Q: How can an antibody grip a patch where charged side chains sit among small polar and hydrophobic ones, spread over helices and loops? The site belongs to a helix-turn-helix domain-containing protein from Alcaligenes, and the binder is an antibody Fv, numbered sequentially along each chain.

The target sequence is MFTFGQRLKEERERIGLSQADFGALAGVSKVSQINYEKDVRSPDAKYLCALHENKIDTCYLLSGIRAANGPTIADELAGLSDAWEAVDWALAEAKKTLPPEKKRKAAEALYMAVKHGEGEAKPLARLMSKAA

The starting antibody is VH: EVQLQESGPSLVKPSQTLSLTCSVTGDPSSSDLWSWIRKFPGNKLEYMGYIYRSGNTYYHPSLKSRISITRDTSKNQHYLQLSSVTTEDTATYYCANDDFDYWGEGTLVTVSA VL: DIVLTQSPATLSVTPGDSVSLSCRASQSVYRELHWYQQKSHESPRLLIKYATELMSGIPSRFSGSGSGTDFTLSINSVETEDFGMYFCQQLSLLPLTFGGGTKLEIK

The predicted pose of the binder on its target:
């Protein structure tokens, strides 16, 4: 949908930099930055590397897909921790125990099921505990 | 339309700081940034840097340790300071707008003992 | 830094001659090149922007061509008022740079 130049302008405006200041991050003039944003010509790899080093989302610029839309490490840890807690809760409710390695595998399976939209952590953990 | 005029001392001693003013009249809102350029004896032109409307600056890497560009928006003035000058800084100094279609008249600064 | 090499350094001509001034860049500057005229005791005057765009008020005998690394300023039928220095400037990469100039003088 959006062109490279349109996504570049969008990211620059979101950050609040002028075309001159944004271009200077990558060693290009205001004129070059304007031309990139208007799709008159494409920047080279040195430009993109410089943007990446300045924390600009170059994946979005190139693909239209934002890297920041993916889960952070903190999100992944929270999800796995919730799954682990749900497994422990379900085992306690069923008055069962599991060896540490089997408990880990159950928590990993539960995390993946929740992540893929197959259900909620505690209901799924209860179901898993009954099948065992 | 914009009009630019450089002003400041025409003679500076070595090791001192060169200080110049660019005064902008007419329609200064037509430009986003203001540049400083100098011309050495022998007709070599050097782009020194700019100041953008936000106050952000760019400096030529060879000058970065000695140059400062500032502004007073209420007076429509931009200032160039170049510290620790030598005779190699003798030049005519110009200010210009971002499209380089308007230049000041230039001011010759001689660095001499 | 992008180096702009102007040639010839000096060009001696008679009014009425047609001339071409060269500017060569050390790497591509695409079309982001300006041409200036500077007469004695005057500031630079922008003649051509973006390689080919003639500025308002500049006589039509001036024209610009080229892209990438090779650029030409042409003056068709030089007039006495045209004598002076001519500079090119690239606007692609920071720092912006200028050529060393070509002096156009009367033969």
């Amino acid at each position: 949908m959006f062109t490279f130049g349109q996504r570049l302008k969008e990211e620059r405006e979101r950050i609040g930099l002028s075309q001159a200041d944004f271009g200077a991050l990558a060693g290009v003039s205001k004129v070059s930055q304007i031309n990139y944003e208007k799709d008159v010509r494409s920047p080279d790899a040195k430009y993109l590397c410089a943007l990446h080093e300045n924390k600009i989302d170059t994946c979005y610029l190139l693909s239209g897909i934002r890297a920041a839309n993916g889960p952070t490490i903190a999100d992944e840890l929270a999800g796995l921790s919730d799954a682990w807690e749900a497994v422990d809760w379900a085992l306690a409710e069923a008055k069962k125990t599991l060896p540490p390695e089997k408990k880990r595998k159950a928590a990993e399976a539960l995390y993946m099921a929740v992540k893929h939209g197959e259900g909620e952590a505690k209901p799924l953990a209860r179901l898993m505990s009954k099948a065992a | 339309e914009v009009q630019l005029q450089e002003s400041g001392p025409s003679l500076v001693k070595p090791s001192q700081t060169l200080s110049l003013t660019c005064s902008v009249t007419g329609d200064p809102s037509s430009s986003d940034l203001w540049s400083w350029i100098r011309k050495f004896p022998g007709n070599k032109l050097e782009y020194m840097g700019y100041i953008y409307r936000s106050g952000n600056t760019y400096y030529h890497p060879s000058l970065k340790s000695r140059i400062s560009i500032t502004r007073d928006t209420s007076k429509n003035q931009h200032y160039l300071q170049l510290s620790s000058v030598t005779t190699e800084d003798t030049a005519t100094y110009y200010c210009a707008n971002d499209d380089f279609d308007y230049w000041g008249e230039g001011t010759l600064v001689t660095v001499s003992a | 830094d992008i180096v702009l090499t102007q040639s010839p350094a000096t060009l001696s001509v008679t009014p009425g001659d047609s001339v071409s001034l060269s500017c060569r860049a050390s790497q591509s500057v695409y079309r982001e090149l300006h041409w200036y005229q500077q007469k004695s005791h005057e500031s630079p005057r922008l003649l051509i922007k973006y390689a080919t765009e003639l500025m308002s008020g500049i006589p039509s005998r001036f024209s610009g061509s080229g892209s990438g690394t090779d650029f030409t300023l042409s003056i068709n039928s030089v007039e006495t008022e045209d004598f002076g220095m001519y500079f090119c400037q690239q606007l692609s990469l920071l720092p912006l740079t200028f050529g060393g100039g070509t002096k156009l003088e009367i033969k």

A: It has to pair the charges, satisfy exposed hydrogen-bonding groups and cover hydrophobic surface all at once. Every structure and binding effect here is computed, not measured. Each mutant is compared with the parent sequence, meaning the best design up to that point.

Q: What does light-chain Leu94Ser do? This CDR-L3 leucine rests against target Ala24, Gly27, Val28 and Ser29, with a backbone hydrogen bond to Gly27.

A: It is predicted to be strongly deleterious. No reliable binding pose emerges, so the new contacts are unknown. Serine is probably too small and polar to cover that stretch of the target.

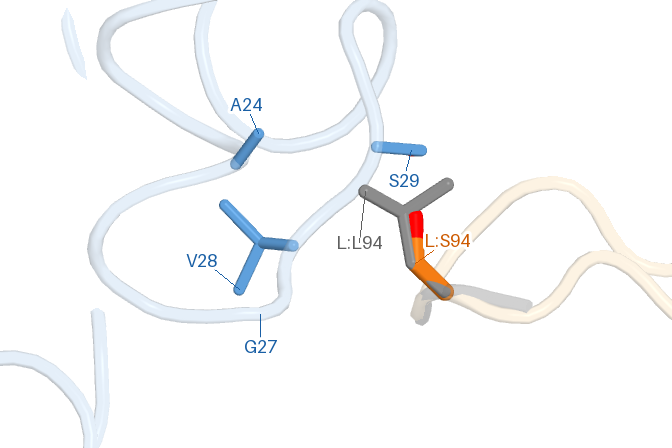
Light-chain Leu94Ser, overlaid on the parent's pose by target Ala24, Gly27, Val28 and Ser29, with the old side chain gray, the new one orange and the target blue. Each close-up shows one of several predicted models, with close polar atoms joined by dashes; the text follows the consensus of the predictions, so the two can differ.

Q: And heavy-chain Arg53Lys, in CDR-H2, where the arginine makes no lasting contact with the target?

A: The predicted effect is neutral. Lysine makes none either, so the target presumably barely senses the swap. The parent sequence stays.

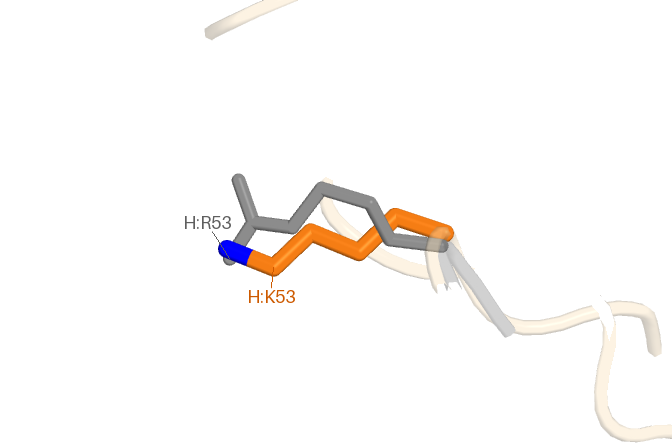
Heavy-chain Arg53Lys, with no target residue near enough to draw.

Q: Light-chain Glu32, in CDR-L1, forms a salt bridge with target Arg41, hydrogen-bonds to Ser32 and Asn35, and touches Val31. What about Glu32Asp?

A: The modelled interaction gets stronger, and the mutation is carried forward. Aspartate keeps the salt bridge and the Val31 contact but gives up both hydrogen bonds, while light-chain Ser92 gains one to target Ser32. The shorter acid may fit this space more comfortably.

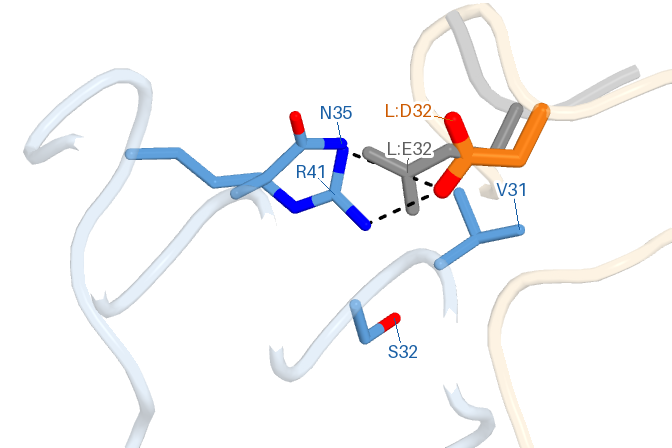
Light-chain Glu32Asp with target Val31, Ser32, Asn35 and Arg41.

Q: How does light-chain Leu93Phe fare? The leucine, in CDR-L3, lies against target Val28.

A: It is predicted to be beneficial and joins the parent sequence. Phenylalanine still meets Val28, perhaps covering it better with its broad ring. Elsewhere, heavy-chain Tyr52 gains contact with target Ala20, and light-chain Ser92 loses its recently added hydrogen bond.

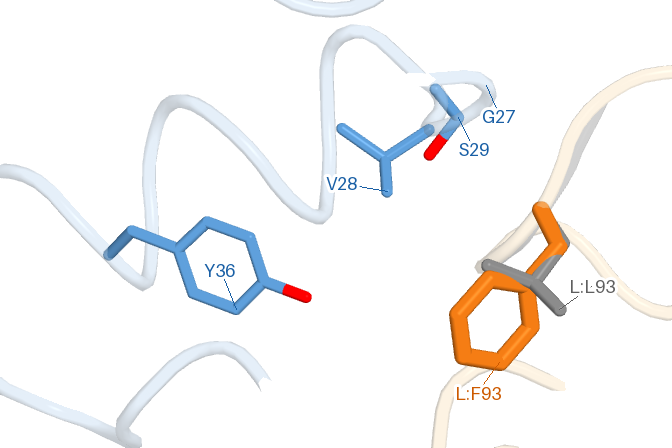
Light-chain Leu93Phe with target Gly27, Val28, Ser29 and Tyr36.

Q: Light-chain Tyr50, in CDR-L2, leans on target Val31. What happens with Tyr50Arg?

A: The modelled interaction gets weaker. Arginine only grazes Val31 and Asn35. A flexible, charged side chain is likely a poorer cover for valine than an aromatic ring.

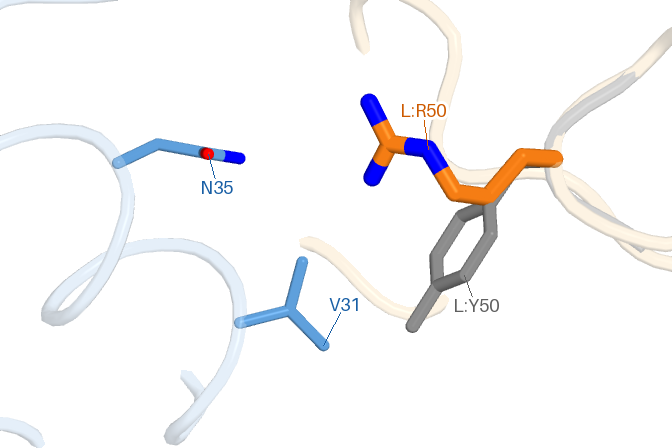
Light-chain Tyr50Arg with target Val31 and Asn35.

Q: What about light-chain Asp32Ser, at the aspartate now paired with target Arg41?

A: That is predicted to be severely damaging. Serine merely brushes Val31 and Arg41, and the salt bridge is gone, which suggests that the negative charge matters.

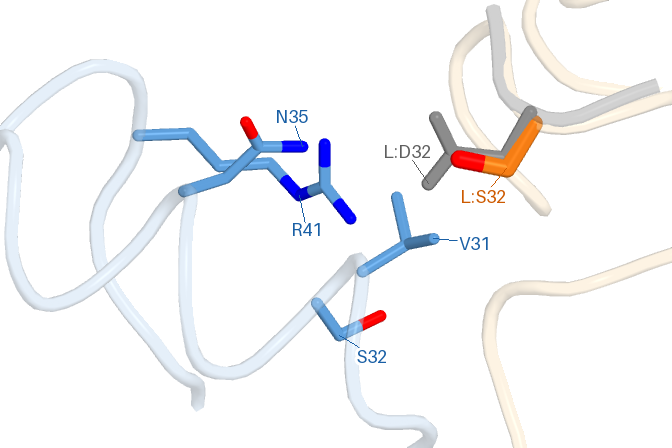
Light-chain Asp32Ser with target Val31, Ser32, Asn35 and Arg41.

Q: Light-chain Leu96, in CDR-L3, makes only glancing contact with target Ser29. How does Leu96Trp do?

A: The prediction is strongly deleterious, with no dependable pose. Tryptophan may be too bulky for the space, though there are no contacts to confirm that.

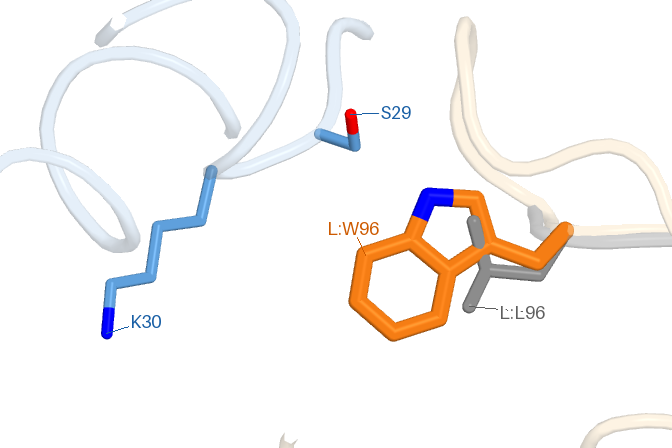
Light-chain Leu96Trp, overlaid on the parent's pose by target Ser29 and Lys30.

Q: And light-chain Asp32Met, again at the partner of target Arg41?

A: It is predicted to be highly damaging, and the antibody cannot be placed with confidence. Methionine, like serine, has no charge to offer the arginine. Both acids fare better, so charge seems to count for more than size here.

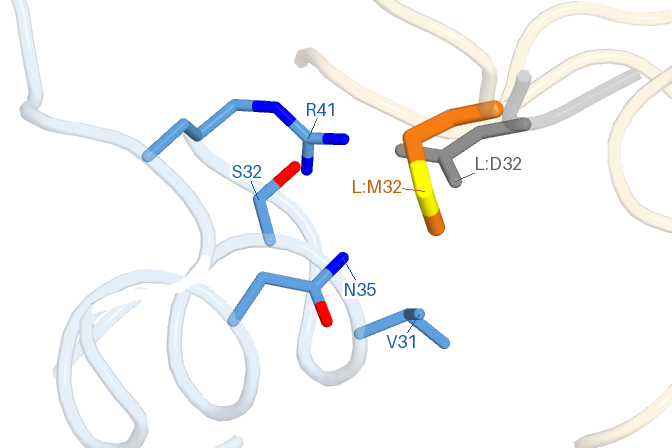
Light-chain Asp32Met with target Val31, Ser32, Asn35 and Arg41.

Q: Light-chain Tyr30, in CDR-L1, lies against that same target Arg41. What does Tyr30Gly do?

A: It weakens the modelled interaction. Glycine makes no persistent contact. Aromatic rings often stack well on arginine, and losing that surface is a plausible cost, as is a more flexible loop.

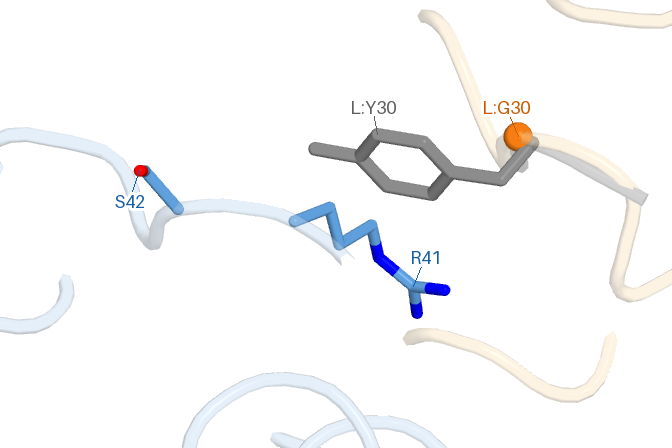
Light-chain Tyr30Gly with target Arg41 and Ser42.

Q: Heavy-chain Asp98, in CDR-H3, forms a salt bridge with target Lys30. What about Asp98Glu?

A: This is predicted to be advantageous, so it is kept. The salt bridge remains, and heavy-chain Ser54 gains a hydrogen bond to target Asp21. The extra reach may let the heavy chain settle more favorably.

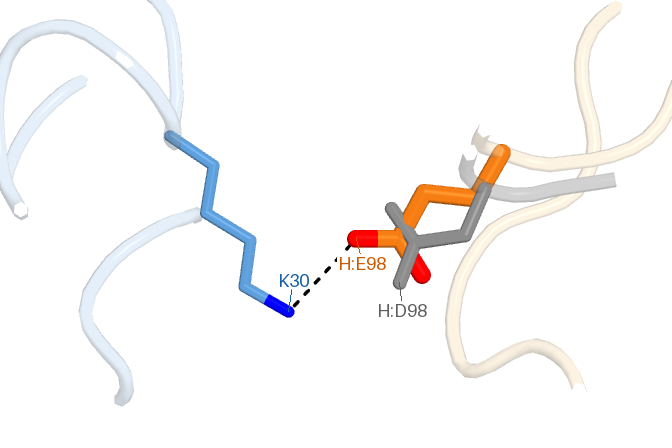
Heavy-chain Asp98Glu with target Lys30.

Q: Heavy-chain Asp32, in CDR-H1, also pairs with target Lys30. How does Asp32Glu compare?

A: It is predicted to be tolerated, with no clear gain, and the parent sequence keeps aspartate. Glutamate forms the same salt bridge, so either length appears to serve.

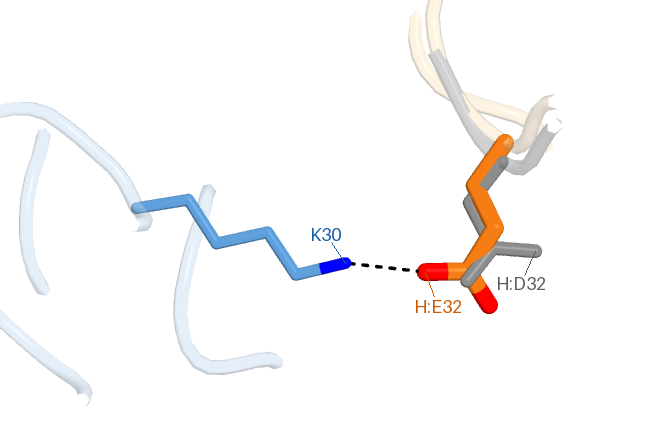
Heavy-chain Asp32Glu with target Lys30.

Q: What about light-chain Ser92Leu? This CDR-L3 serine uses its backbone to hydrogen-bond with target Ser29 and Ser32.

A: The modelled interaction gets much weaker. Leucine presses on Ser32 and keeps the backbone bond to it, but retains only the backbone-to-backbone bond with Ser29. Heavy-chain Ser54 also loses its bond to target Asp21. The added bulk probably disturbs a close fit.

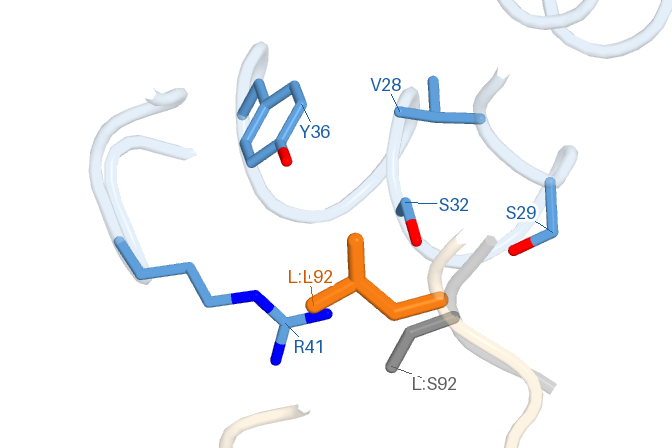
Light-chain Ser92Leu with target Val28, Ser29, Ser32, Tyr36 and Arg41.

Q: And light-chain Ser92Gln, replacing the same serine bonded to target Ser29 and Ser32?

A: It too is predicted to be strongly deleterious. Glutamine adds hydrogen bonds to target Ser32, Tyr36 and Arg41, and light-chain Tyr30 gains one to the backbone of target Ser42. Yet the same bond to Ser29 disappears as with leucine. Both results suggest that a small residue suits this spot, and that extra hydrogen bonds need not compensate for a disturbed fit.

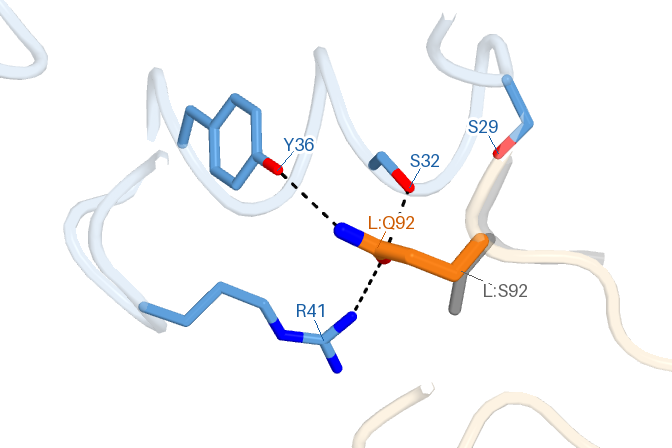
Light-chain Ser92Gln with target Ser29, Ser32, Tyr36 and Arg41.

Q: Light-chain Phe93 rests on target Val28. What does Phe93Ile do?

A: It is predicted to be damaging. Isoleucine only skims Gly27 and Val28, although light-chain Ser92 regains a hydrogen bond to target Ser32. Since phenylalanine also outdoes leucine, ring shape or size seems to matter beyond hydrophobicity.

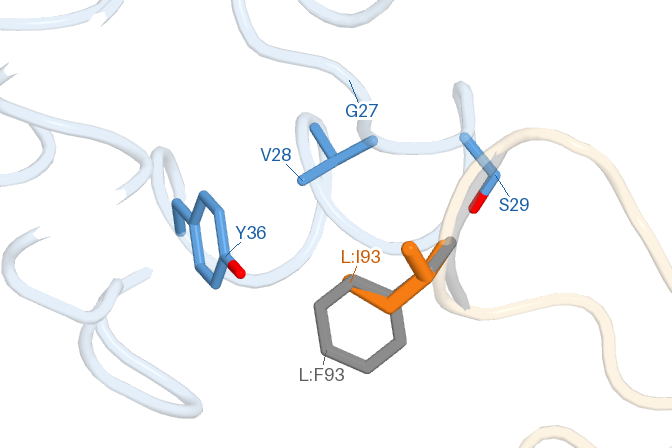
Light-chain Phe93Ile with target Gly27, Val28, Ser29 and Tyr36.

Q: Heavy-chain Tyr52, in CDR-H2, contacts target Ser18 and Ala20. What happens with Tyr52Ala?

A: The modelled interaction gets stronger, and the mutation is kept. Alanine hardly reaches target Asp21, but heavy-chain Leu33 now rests against target Ala20. Removing the ring may let that helix come closer.

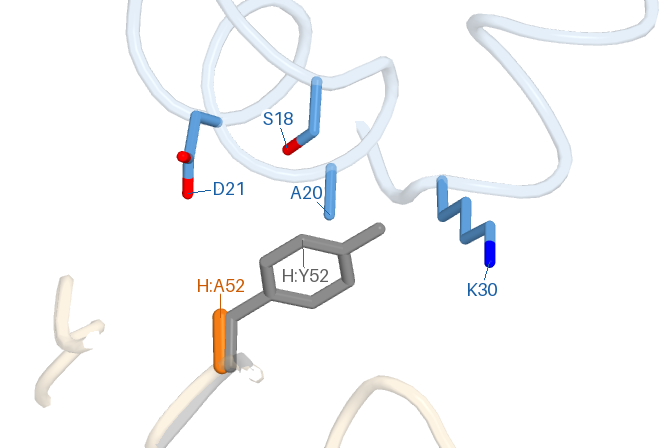
Heavy-chain Tyr52Ala with target Ser18, Ala20, Asp21 and Lys30.

Q: Which design comes out best overall?

A: The one combining light-chain Glu32Asp/Leu93Phe with heavy-chain Tyr52Ala/Asp98Glu. It is predicted to be far better than the start, with a confidently modelled interface.

Its sequence is VH: EVQLQESGPSLVKPSQTLSLTCSVTGDPSSSDLWSWIRKFPGNKLEYMGYIARSGNTYYHPSLKSRISITRDTSKNQHYLQLSSVTTEDTATYYCANEDFDYWGEGTLVTVSA VL: DIVLTQSPATLSVTPGDSVSLSCRASQSVYRDLHWYQQKSHESPRLLIKYATELMSGIPSRFSGSGSGTDFTLSINSVETEDFGMYFCQQLSFLPLTFGGGTKLEIK

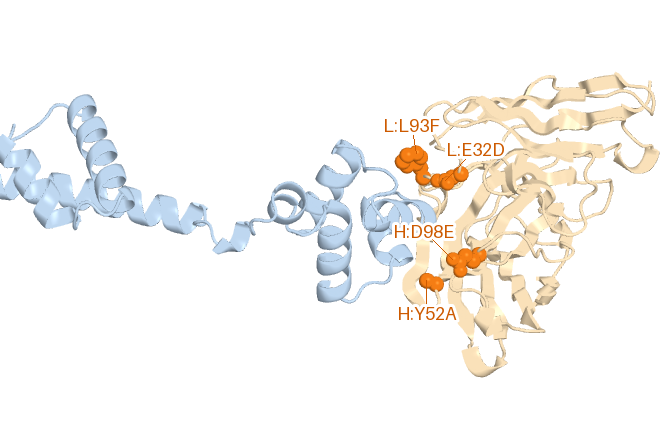
The final complex, with the target pale blue, the antibody pale orange and the side chains that differ from the start as orange spheres.

Q: So what does this target want from a binder?

A: The predictions favor acids facing both basic residues: light-chain Asp32 at target Arg41, and heavy-chain Glu98 with either acid at heavy-chain position 32 at target Lys30. They also favor hydrophobic cover, with light-chain Leu94 over target Ala24 and the Gly27 to Ser29 loop, and light-chain rings at Phe93, Tyr50 and Tyr30 against target Val28, Val31 and Arg41, respectively.

Small residues are preferred at light-chain Ser92, whose backbone bonds to the target, and at heavy-chain Ala52. Nearby, heavy-chain Leu33 covers target Ala20, while heavy-chain Ser54 and Asn56 hydrogen-bond to target Asp21. The predictions argue against removing the charge at light-chain position 32, giving up those rings or Leu94, and adding bulk at light-chain positions 92 and 96.